The starting design was a 125-residue nanobody directed at ScmD, a SynChlorMet cassette protein from Euryarchaeota. It sat with its CDR3 along a strand of the target and against the neighboring helices, with CDR1 and CDR2 on either side. All the structures described here, and all the gains, losses and ties, were computational estimates rather than measurements.

Target sequence, possibly a single domain of the protein: MKYSQLPVANPSIVFREELDDWALLFDPDTGEAYGINPVGAYIWKELGGSKNFTDLIDKLRSVFDEMPETASGDVAAFLDDLVARGYAGFEVNRA

Starting nanobody: DVQLVESGGGLVQPGGSLRLSCAASGRSLSFNDMGWFRQAPGKAREFVVAITYNGKTYDAVSLEGRFTISRDNAKNTVYLQINSLRPEDTAVYYCASTGPFGSPGWGNESGFAYWGQGTLVTVSS

The two are predicted to dock like this:
């Protein structure tokens, strides 16, 4: 399991659901727009709502049919991409 | 960890048809959007056609519907049917996949995270 703790959504990122089976993440600081499919949109919304990675995977499997056995790897790769783009990140504890 | 391997390229006559395959390994791509691009000699690589994870398709308008994408998720494979082949269709054809659950845009190469090595289609007059 790559994530023992879920990243949190960057509050600066604008989320907008579109019709036709996709949604948009928009970074107003860079002007970048990033399209996500319905599974990605669900994951985005759950970054603040799921307890941990396992909880997120369980929810995905209950909501979406035909989740493959490799789903946790796919979700981890997606979260890596969001973190790399600055769309999500981990809280920093500073002493 | 995702590997895409195209096959089915070769020499065909004008007016003919050809079916290309793209086999994926390392990961299921059931929740990835898939696409085909091509690069003719001396030209930039260009978008041909894409299919969403749930089966919707989009093609380049300039190709007049001669290119049809399909997918078989049980085989982790994507296909490109090319009909009414013309000499200007001569190119290396590339299979590509978005990252899982992401779709930064159709026809934009920067939205595709994984690429195959390509398969050559030659249409001789």
């Amino acid at each position: 399991m790559k994530y023992s703790q879920l990243p949190v959504a960057n509050p600066s990122i604008v989320f907008r659901e579109e019709l036709d089976d996709w949604a948009l993440l928009f970074d107003p600081d860079t002007g970048e727009a990033y399209g996500i499919n319905p599974v990605g949109a669900y994951i985005w919304k759950e970054l603040g709502g799921s307890k941990n990675f396992t909880d997120l995977i369980d929810k995905l499997r209950s909501v979406f049919d035909e989740m493959p056995e490799t789903a946790s790897g796919d979700v981890a790769a997606f979260l890596d991409d969001l973190v790399a783009r600055g769309y999500a990140g981990f809280e920093v504890n500073r002493a | 960890d995702v590997q895409l391997v195209e096959s089915g390229g070769g020499l065909v006559q004008p007016g003919g048809s050809l079916r290309l395959s793209c086999a994926a390994s390392g990961r299921s791509l059931s929740f990835n959007d898939m696409g085909w691009f091509r690069q003719a000699p001396g030209k930039a690589r260009e978008f041909v056609v894409a299919i969403t994870y749930n089966g919707k398709t989009y093609d380049a308008v300039s190709l007049e519907g001669r290119f049809t994408i399909s997918r078989d998720n049980a085989k982790n494979t994507v296909y490109l049917q090319i009909n009414s082949l013309r000499p200007e269709d001569t190119a290396v054809y590339y299979c590509a996949s978005t990252g899982p659950f992401g779709s930064p845009g159709w026809g934009n190469e920067s939205g595709f995270a994984y690429w195959g090595q390509g398969t050559l289609v030659t249409v001789s007059s």

Residues are numbered sequentially along each chain, without an antibody numbering scheme. In CDR3, F101 lay against the target's helical residues V39, G40, I43, D74, V75 and F78, while P100 touched D74 and A77. The backbones of the binder's F101 and S103 hydrogen-bonded to those of target N37 and G35, respectively. In CDR1, F31 rested on the target's V39, E66, M67 and P68, and R27 formed a salt bridge with its D74. In CDR2, Y53 met target N37 and P38, and K56 paired with target D21.

## Candidate 1: S28N and G102A

With S28N in CDR1 and G102A in CDR3, the predicted binding was essentially unchanged. N28 settled against target P68, which the serine had only grazed. The methyl group of A102 rested on target Y34, where the glycine had merely skimmed Y34, G35 and I36. Meanwhile, the binder's K56 lost its salt bridge to D21. The added packing brought no net benefit, and the starting design remained the current lead.

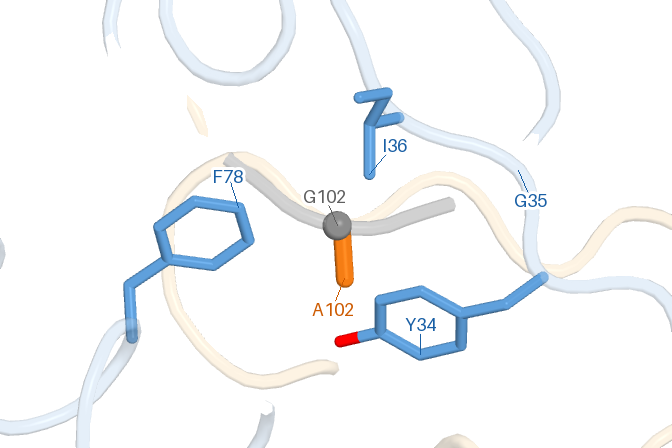
G102A beside target Y34, G35, I36 and F78, with the old side chain in gray, the new one in orange and target residues in blue. Throughout, dashed lines are the polar contacts of just the one model drawn; the text counts only contacts that most of the models share.

## Candidate 2: G99E and G102T

The CDR3 mutations G99E and G102T produced a better predicted binder. Position 99 had no lasting contact with the target before or after, whereas T102 packed against target Y34. Threonine's branched side chain may have suited that aromatic surface, and replacing the glycines may have stiffened the loop. Alanine had reached Y34 too, however, so that contact alone did not explain the gain. Both mutations passed into the current lead.

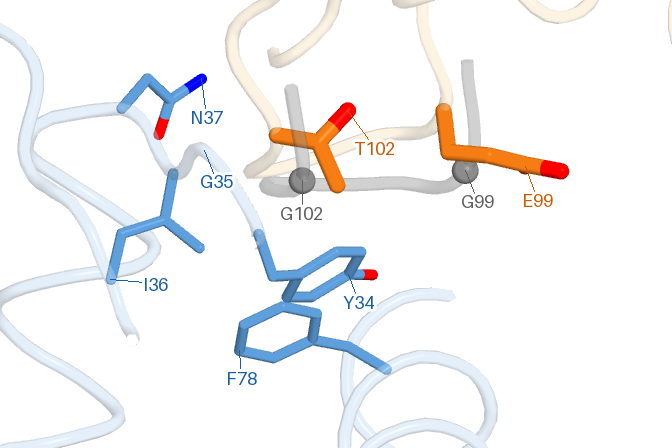
G102T and G99E, shown with target Y34, G35, I36, N37 and F78.

## Candidate 3: S30Q and F101M

Combining S30Q in CDR1 with F101M in CDR3 gave a poorer predicted binder. Q30 lay on target P68 as the serine had. M101 kept the backbone bond to target N37 and most of the hydrophobic contacts, but no longer reached G40. A flexible methionine plausibly filled this site less well than a flat, rigid ring. New contacts from the binder's F31 to target A71 and D74 did not make up the difference, and the current lead stood.

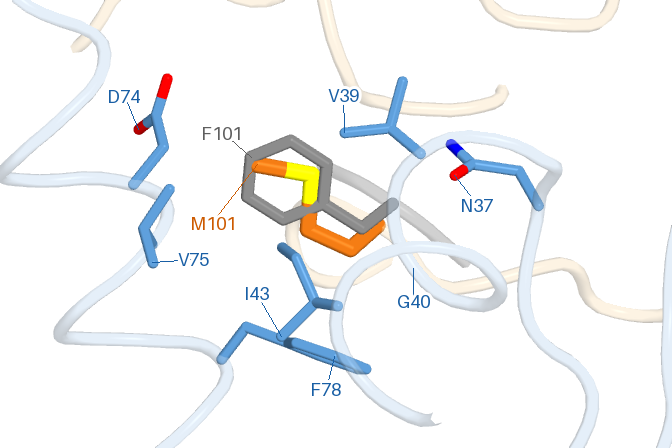
F101M among target N37, V39, G40, I43, D74, V75 and F78.

## Candidate 4: N32S and N108D

A better predicted binder came from N32S in CDR1 together with N108D in CDR3. Neither position touched the target consistently in either form, and the salt bridge from binder K56 to target D21 disappeared. The contacts therefore left the improvement unexplained, although they suggested that this salt bridge was dispensable. The candidate became the current lead.

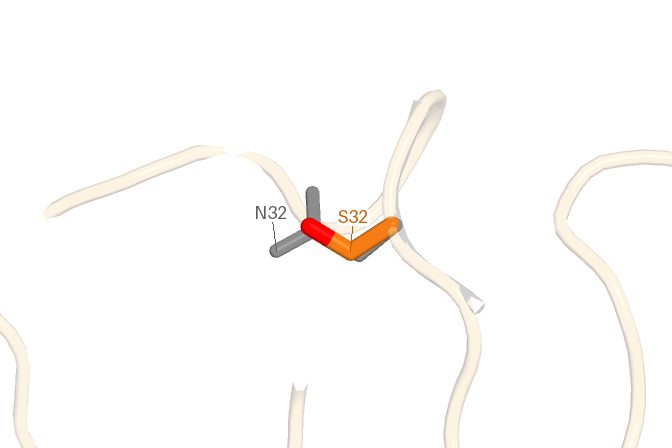
N32S, with no target residue near enough to be drawn.

## Candidate 5: S30D and N54D

S30D in CDR1 and N54D in CDR2 made the nanobody a poorer predicted binder. D30 still rested on target P68, but D54 lost the asparagine's faint contact with target D21. Elsewhere in the binder, S28 came away from P68, K56 regained its salt bridge and S103 reached target W22. Both new carboxylates lay in acidic surroundings, near the target's E66 and D21, so repulsion was a plausible cause. Neither mutation was kept.

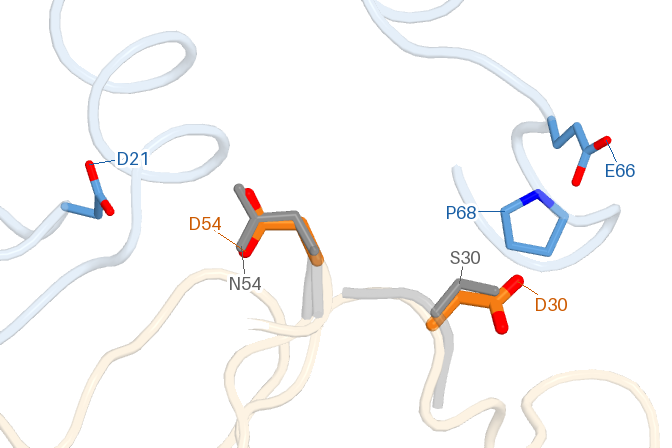
S30D and N54D with target D21, E66 and P68.

## Candidate 6: F101Q and S103T

The candidate carrying F101Q and S103T, both in CDR3, was a far poorer predicted binder. It could not be placed on the target with confidence, so its contacts could not be read. In the current lead, F101 filled the hydrophobic site and S103 lay along target G35, I36 and N37. A polar amide probably suited the former poorly, though threonine might also have disturbed the backbone pairing. Both were discarded.

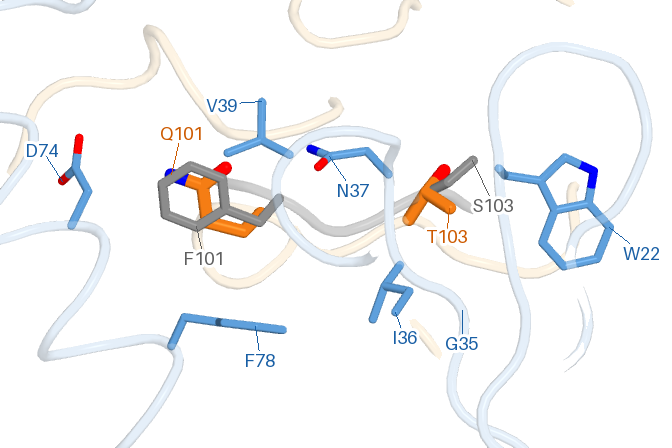
F101Q and S103T, drawn with target W22, G35, I36, N37, V39, D74 and F78.

## Candidate 7: L29I and W106G

Introducing L29I in CDR1 and W106G in CDR3 yielded a better predicted binder. Neither the old nor the new residues held a stable contact with the target. Changing the branching of one side chain and removing a bulky indole might have let the loops settle differently, but the contacts offered no explanation. Both mutations were carried forward in the current lead.

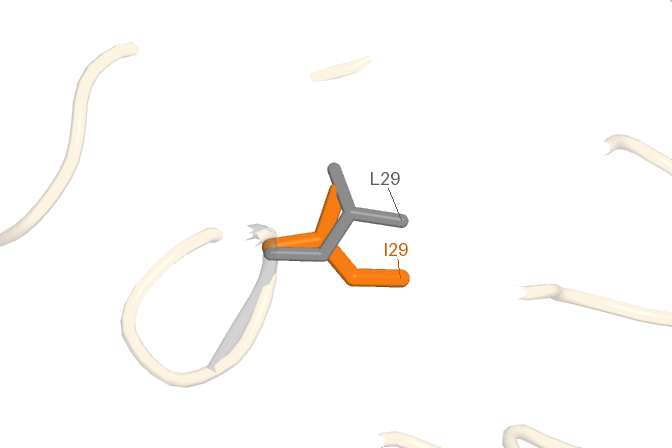
L29I, which had no target residue within drawing range.

## Candidate 8: K56H and P100N

K56H in CDR2, paired with P100N in CDR3, resulted in a much poorer predicted binder. K56 had only brushed target D20 and D21, and H56 brushed D21. N100 touched target D74 as the proline had, while the binder's S30 lost contact with P68. These differences were small for so large a decline. Proline restricts the backbone and may have held the adjacent F101 in position, though the histidine could have contributed. The current lead was retained.

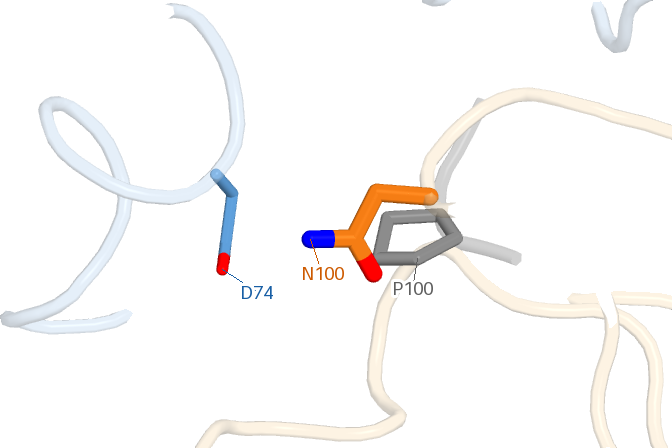
P100N next to target D74.

## Candidate 9: F31H and G105L

With F31H in CDR1 and G105L in CDR3, the design was a markedly poorer predicted binder. F31 had covered target V39, M67 and P68 and hydrogen-bonded through its backbone to N37. H31 kept only M67 and P68, suggesting that a smaller, more polar ring fitted this nonpolar patch less well. L105 packed on target W22 and G35, where glycine had hardly met W22, but its bulk may have displaced the binder's S103, which lost its packing on N37. The pair was dropped.

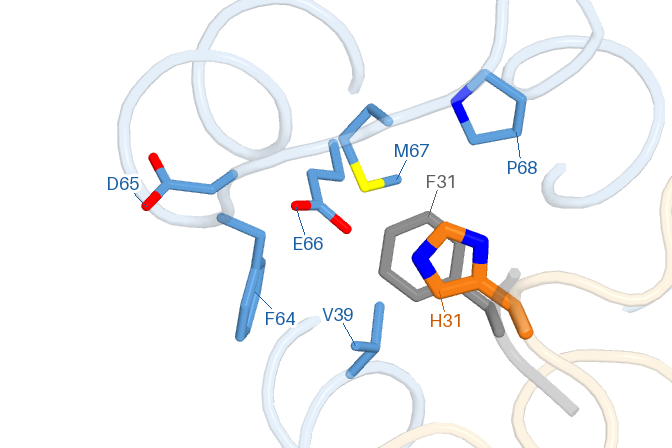
F31H against target V39, F64, D65, E66, M67 and P68.

## Candidate 10: Y53I and F101D

A far poorer predicted binder followed from Y53I in CDR2 and F101D in CDR3. Y53 had spanned target N37, P38 and V39, whereas I53 reached only P38. D101 preserved the backbone bond to N37, but its packing shrank to V39 and F78. A carboxylate among hydrophobic residues and near target D74 was probably costly. The binder's S30 also left P68, and new contacts from its T52 to D21 and its T102 to F78 did not compensate. The current lead stayed in place.

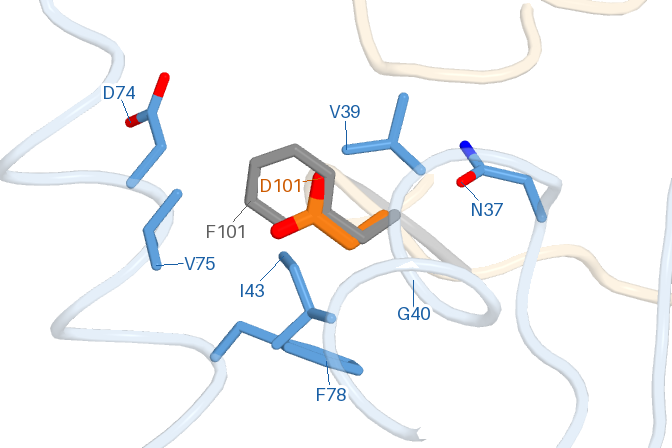
F101D surrounded by target N37, V39, G40, I43, D74, V75 and F78.

## Candidate 11: F31W and S103R

F31W in CDR1 and S103R in CDR3 together made a much poorer predicted binder. W31 kept the phenylalanine's contacts and added target F64. R103 likewise kept the serine's, adding packing on target W22 and a hydrogen bond to the backbone of D21. However, the binder's P100 lifted off target D74. The larger side chains may have gained their contacts at the expense of the overall fit, and neither was adopted.

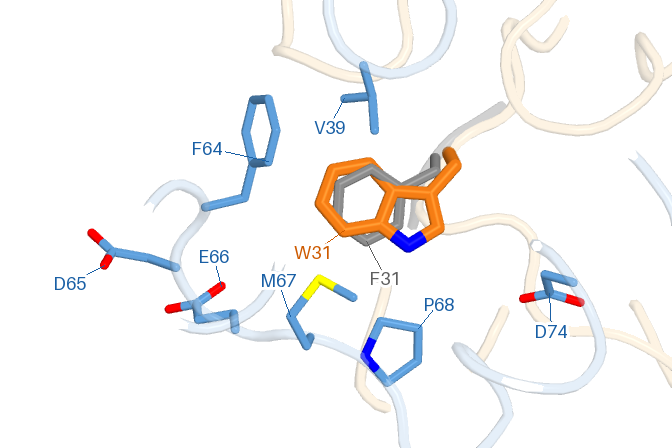
F31W with target V39, F64, D65, E66, M67, P68 and D74.

## Candidate 12: F31P and S103L

Pairing F31P in CDR1 with S103L in CDR3 gave a far poorer predicted binder. P31 lost the hydrophobic patch and the bond to target N37, touching only D74. L103 maintained the backbone pairing with target G35 and spread onto W22. The binder's S28 met target T70, and its E99 came against the like-charged D81. Loss of the aromatic ring and this repulsion could both have mattered. The current lead was unchanged.

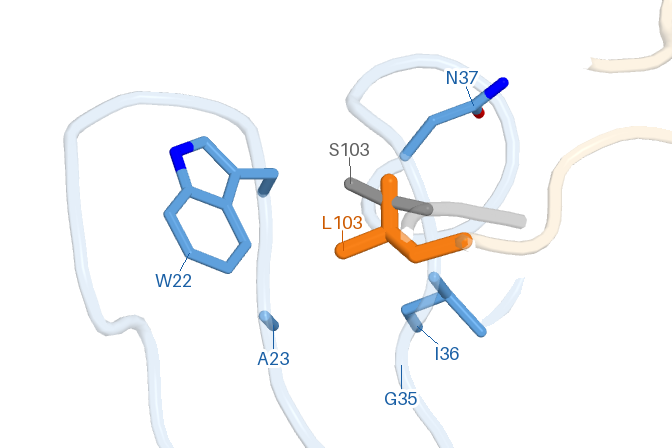
S103L alongside target W22, A23, G35, I36 and N37.

## Candidate 13: P100N and T102V

The CDR3 pair P100N and T102V was a substantially poorer predicted binder. N100 still touched target D74, but the pose shifted. V102 left target Y34 for V39, I43 and F78, and the binder's S103 stopped packing on N37. Valine resembles threonine with a methyl in place of the hydroxyl, which may have drawn it toward the hydrophobic site. P100N had already accompanied a steep decline, so valine could not be singled out. Both were set aside.

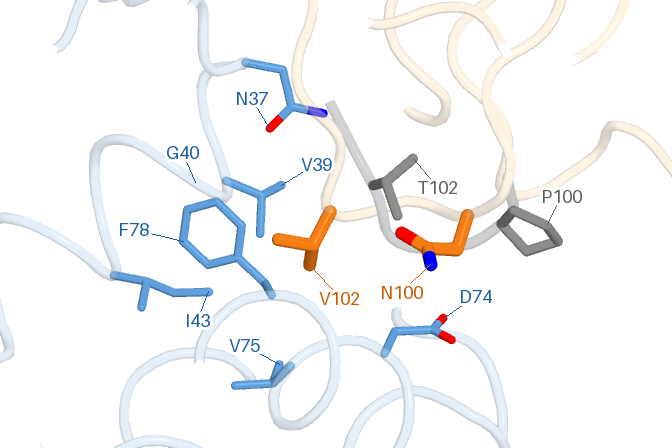
T102V and P100N near target N37, V39, I43, D74 and F78, with the old binder superposed on the new pose.

## Candidate 14: F31N and S103P

When F31N in CDR1 was combined with S103P in CDR3, the result was a far poorer predicted binder. No reliable binding arrangement emerged. Asparagine offered little to the nonpolar patch that F31 had covered, and proline lacks the backbone NH often needed for pairing with a strand, such as the one holding target G35. Either could have undermined the interface, and the current lead was kept.

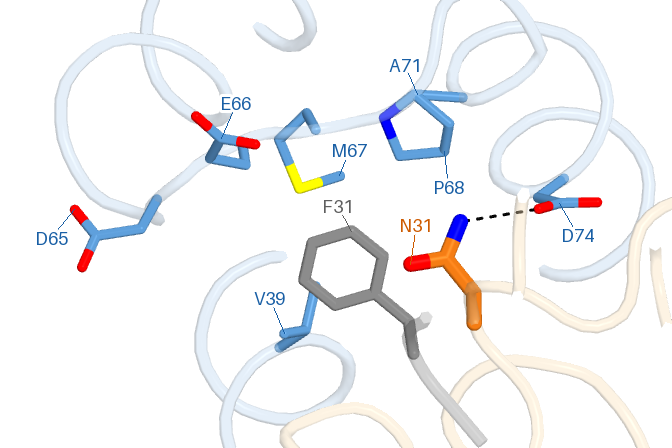
F31N, shown with target V39, D65, E66, M67, P68, A71 and D74.

## Candidate 15: Y53H and T102S

Y53H in CDR2 and T102S in CDR3 led to a much poorer predicted binder. H53 gained a hydrogen bond to target N37 but gave up the tyrosine's packing on P38 and V39. S102 still met target Y34 despite lacking threonine's methyl group. As with isoleucine at position 53, reduced coverage of the helix was a plausible cause, though the serine's share was unknown. Neither mutation went forward.

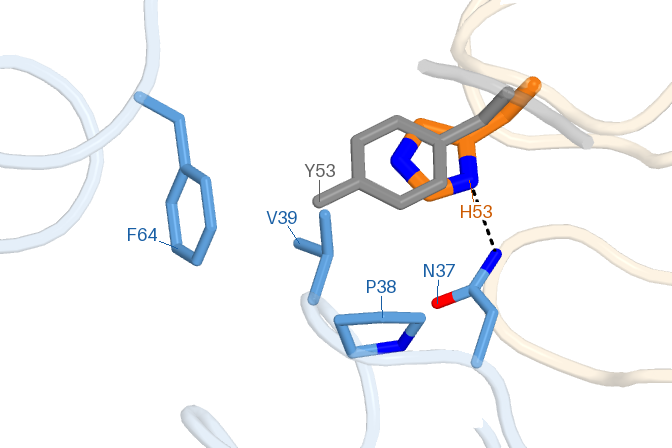
Y53H beside target N37, P38, V39 and F64.

## Candidate 16: S30V and F101N

The nanobody with S30V in CDR1 and F101N in CDR3 was a far poorer predicted binder. V30 preserved the contact with target P68. N101 held the backbone bond to N37 but packed only on I43 and F78, while the binder's T102 gained F78 and its S103 gained W22. A short, polar side chain probably left the hydrophobic site underfilled, and the current lead again stood.

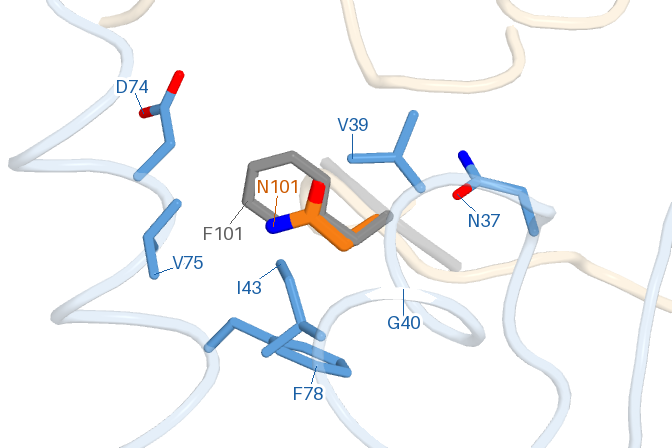
F101N amid target N37, V39, G40, I43, D74, V75 and F78.

## The resulting design

Candidate 7 was the best overall, carrying L29I, N32S, G99E, G102T, W106G and N108D. It was a far better predicted binder than the start, although its modelled interface was only moderately certain. Of the mutated residues, only T102 steadily touched the target.

Final nanobody: DVQLVESGGGLVQPGGSLRLSCAASGRSISFSDMGWFRQAPGKAREFVVAITYNGKTYDAVSLEGRFTISRDNAKNTVYLQINSLRPEDTAVYYCASTEPFTSPGGGDESGFAYWGQGTLVTVSS

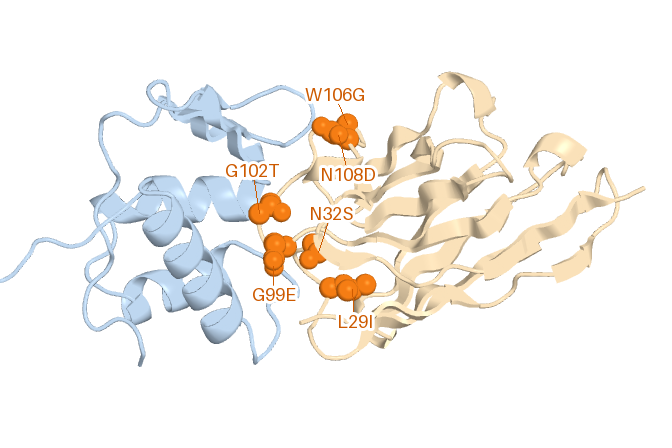
The final complex, with the target in pale blue, the binder in pale orange and side chains that differ from the start as orange spheres.

## What ScmD asked of a binder

Because mutations came in pairs, individual preferences remained inferences. The predictions favored phenylalanine at binder position 101, filling the site formed by target V39, G40, I43, D74, V75 and F78. Methionine accompanied a clear loss, and polar or charged residues much larger ones. Around it, they favored proline at 100, threonine at 102 against target Y34, and a small serine at 103, with the backbones of 101 and 103 paired to target N37 and G35.

They also favored the binder's F31 over target V39, M67 and P68, and its Y53 across N37, P38 and V39. Small serines at 28 and 30 sufficed beside P68, and the starting salt bridges appeared unnecessary. The changes to avoid, by these predictions, were replacing the aromatics at 31, 53 and 101, adding bulk or proline at 103, and placing acidic side chains near the target's own carboxylates.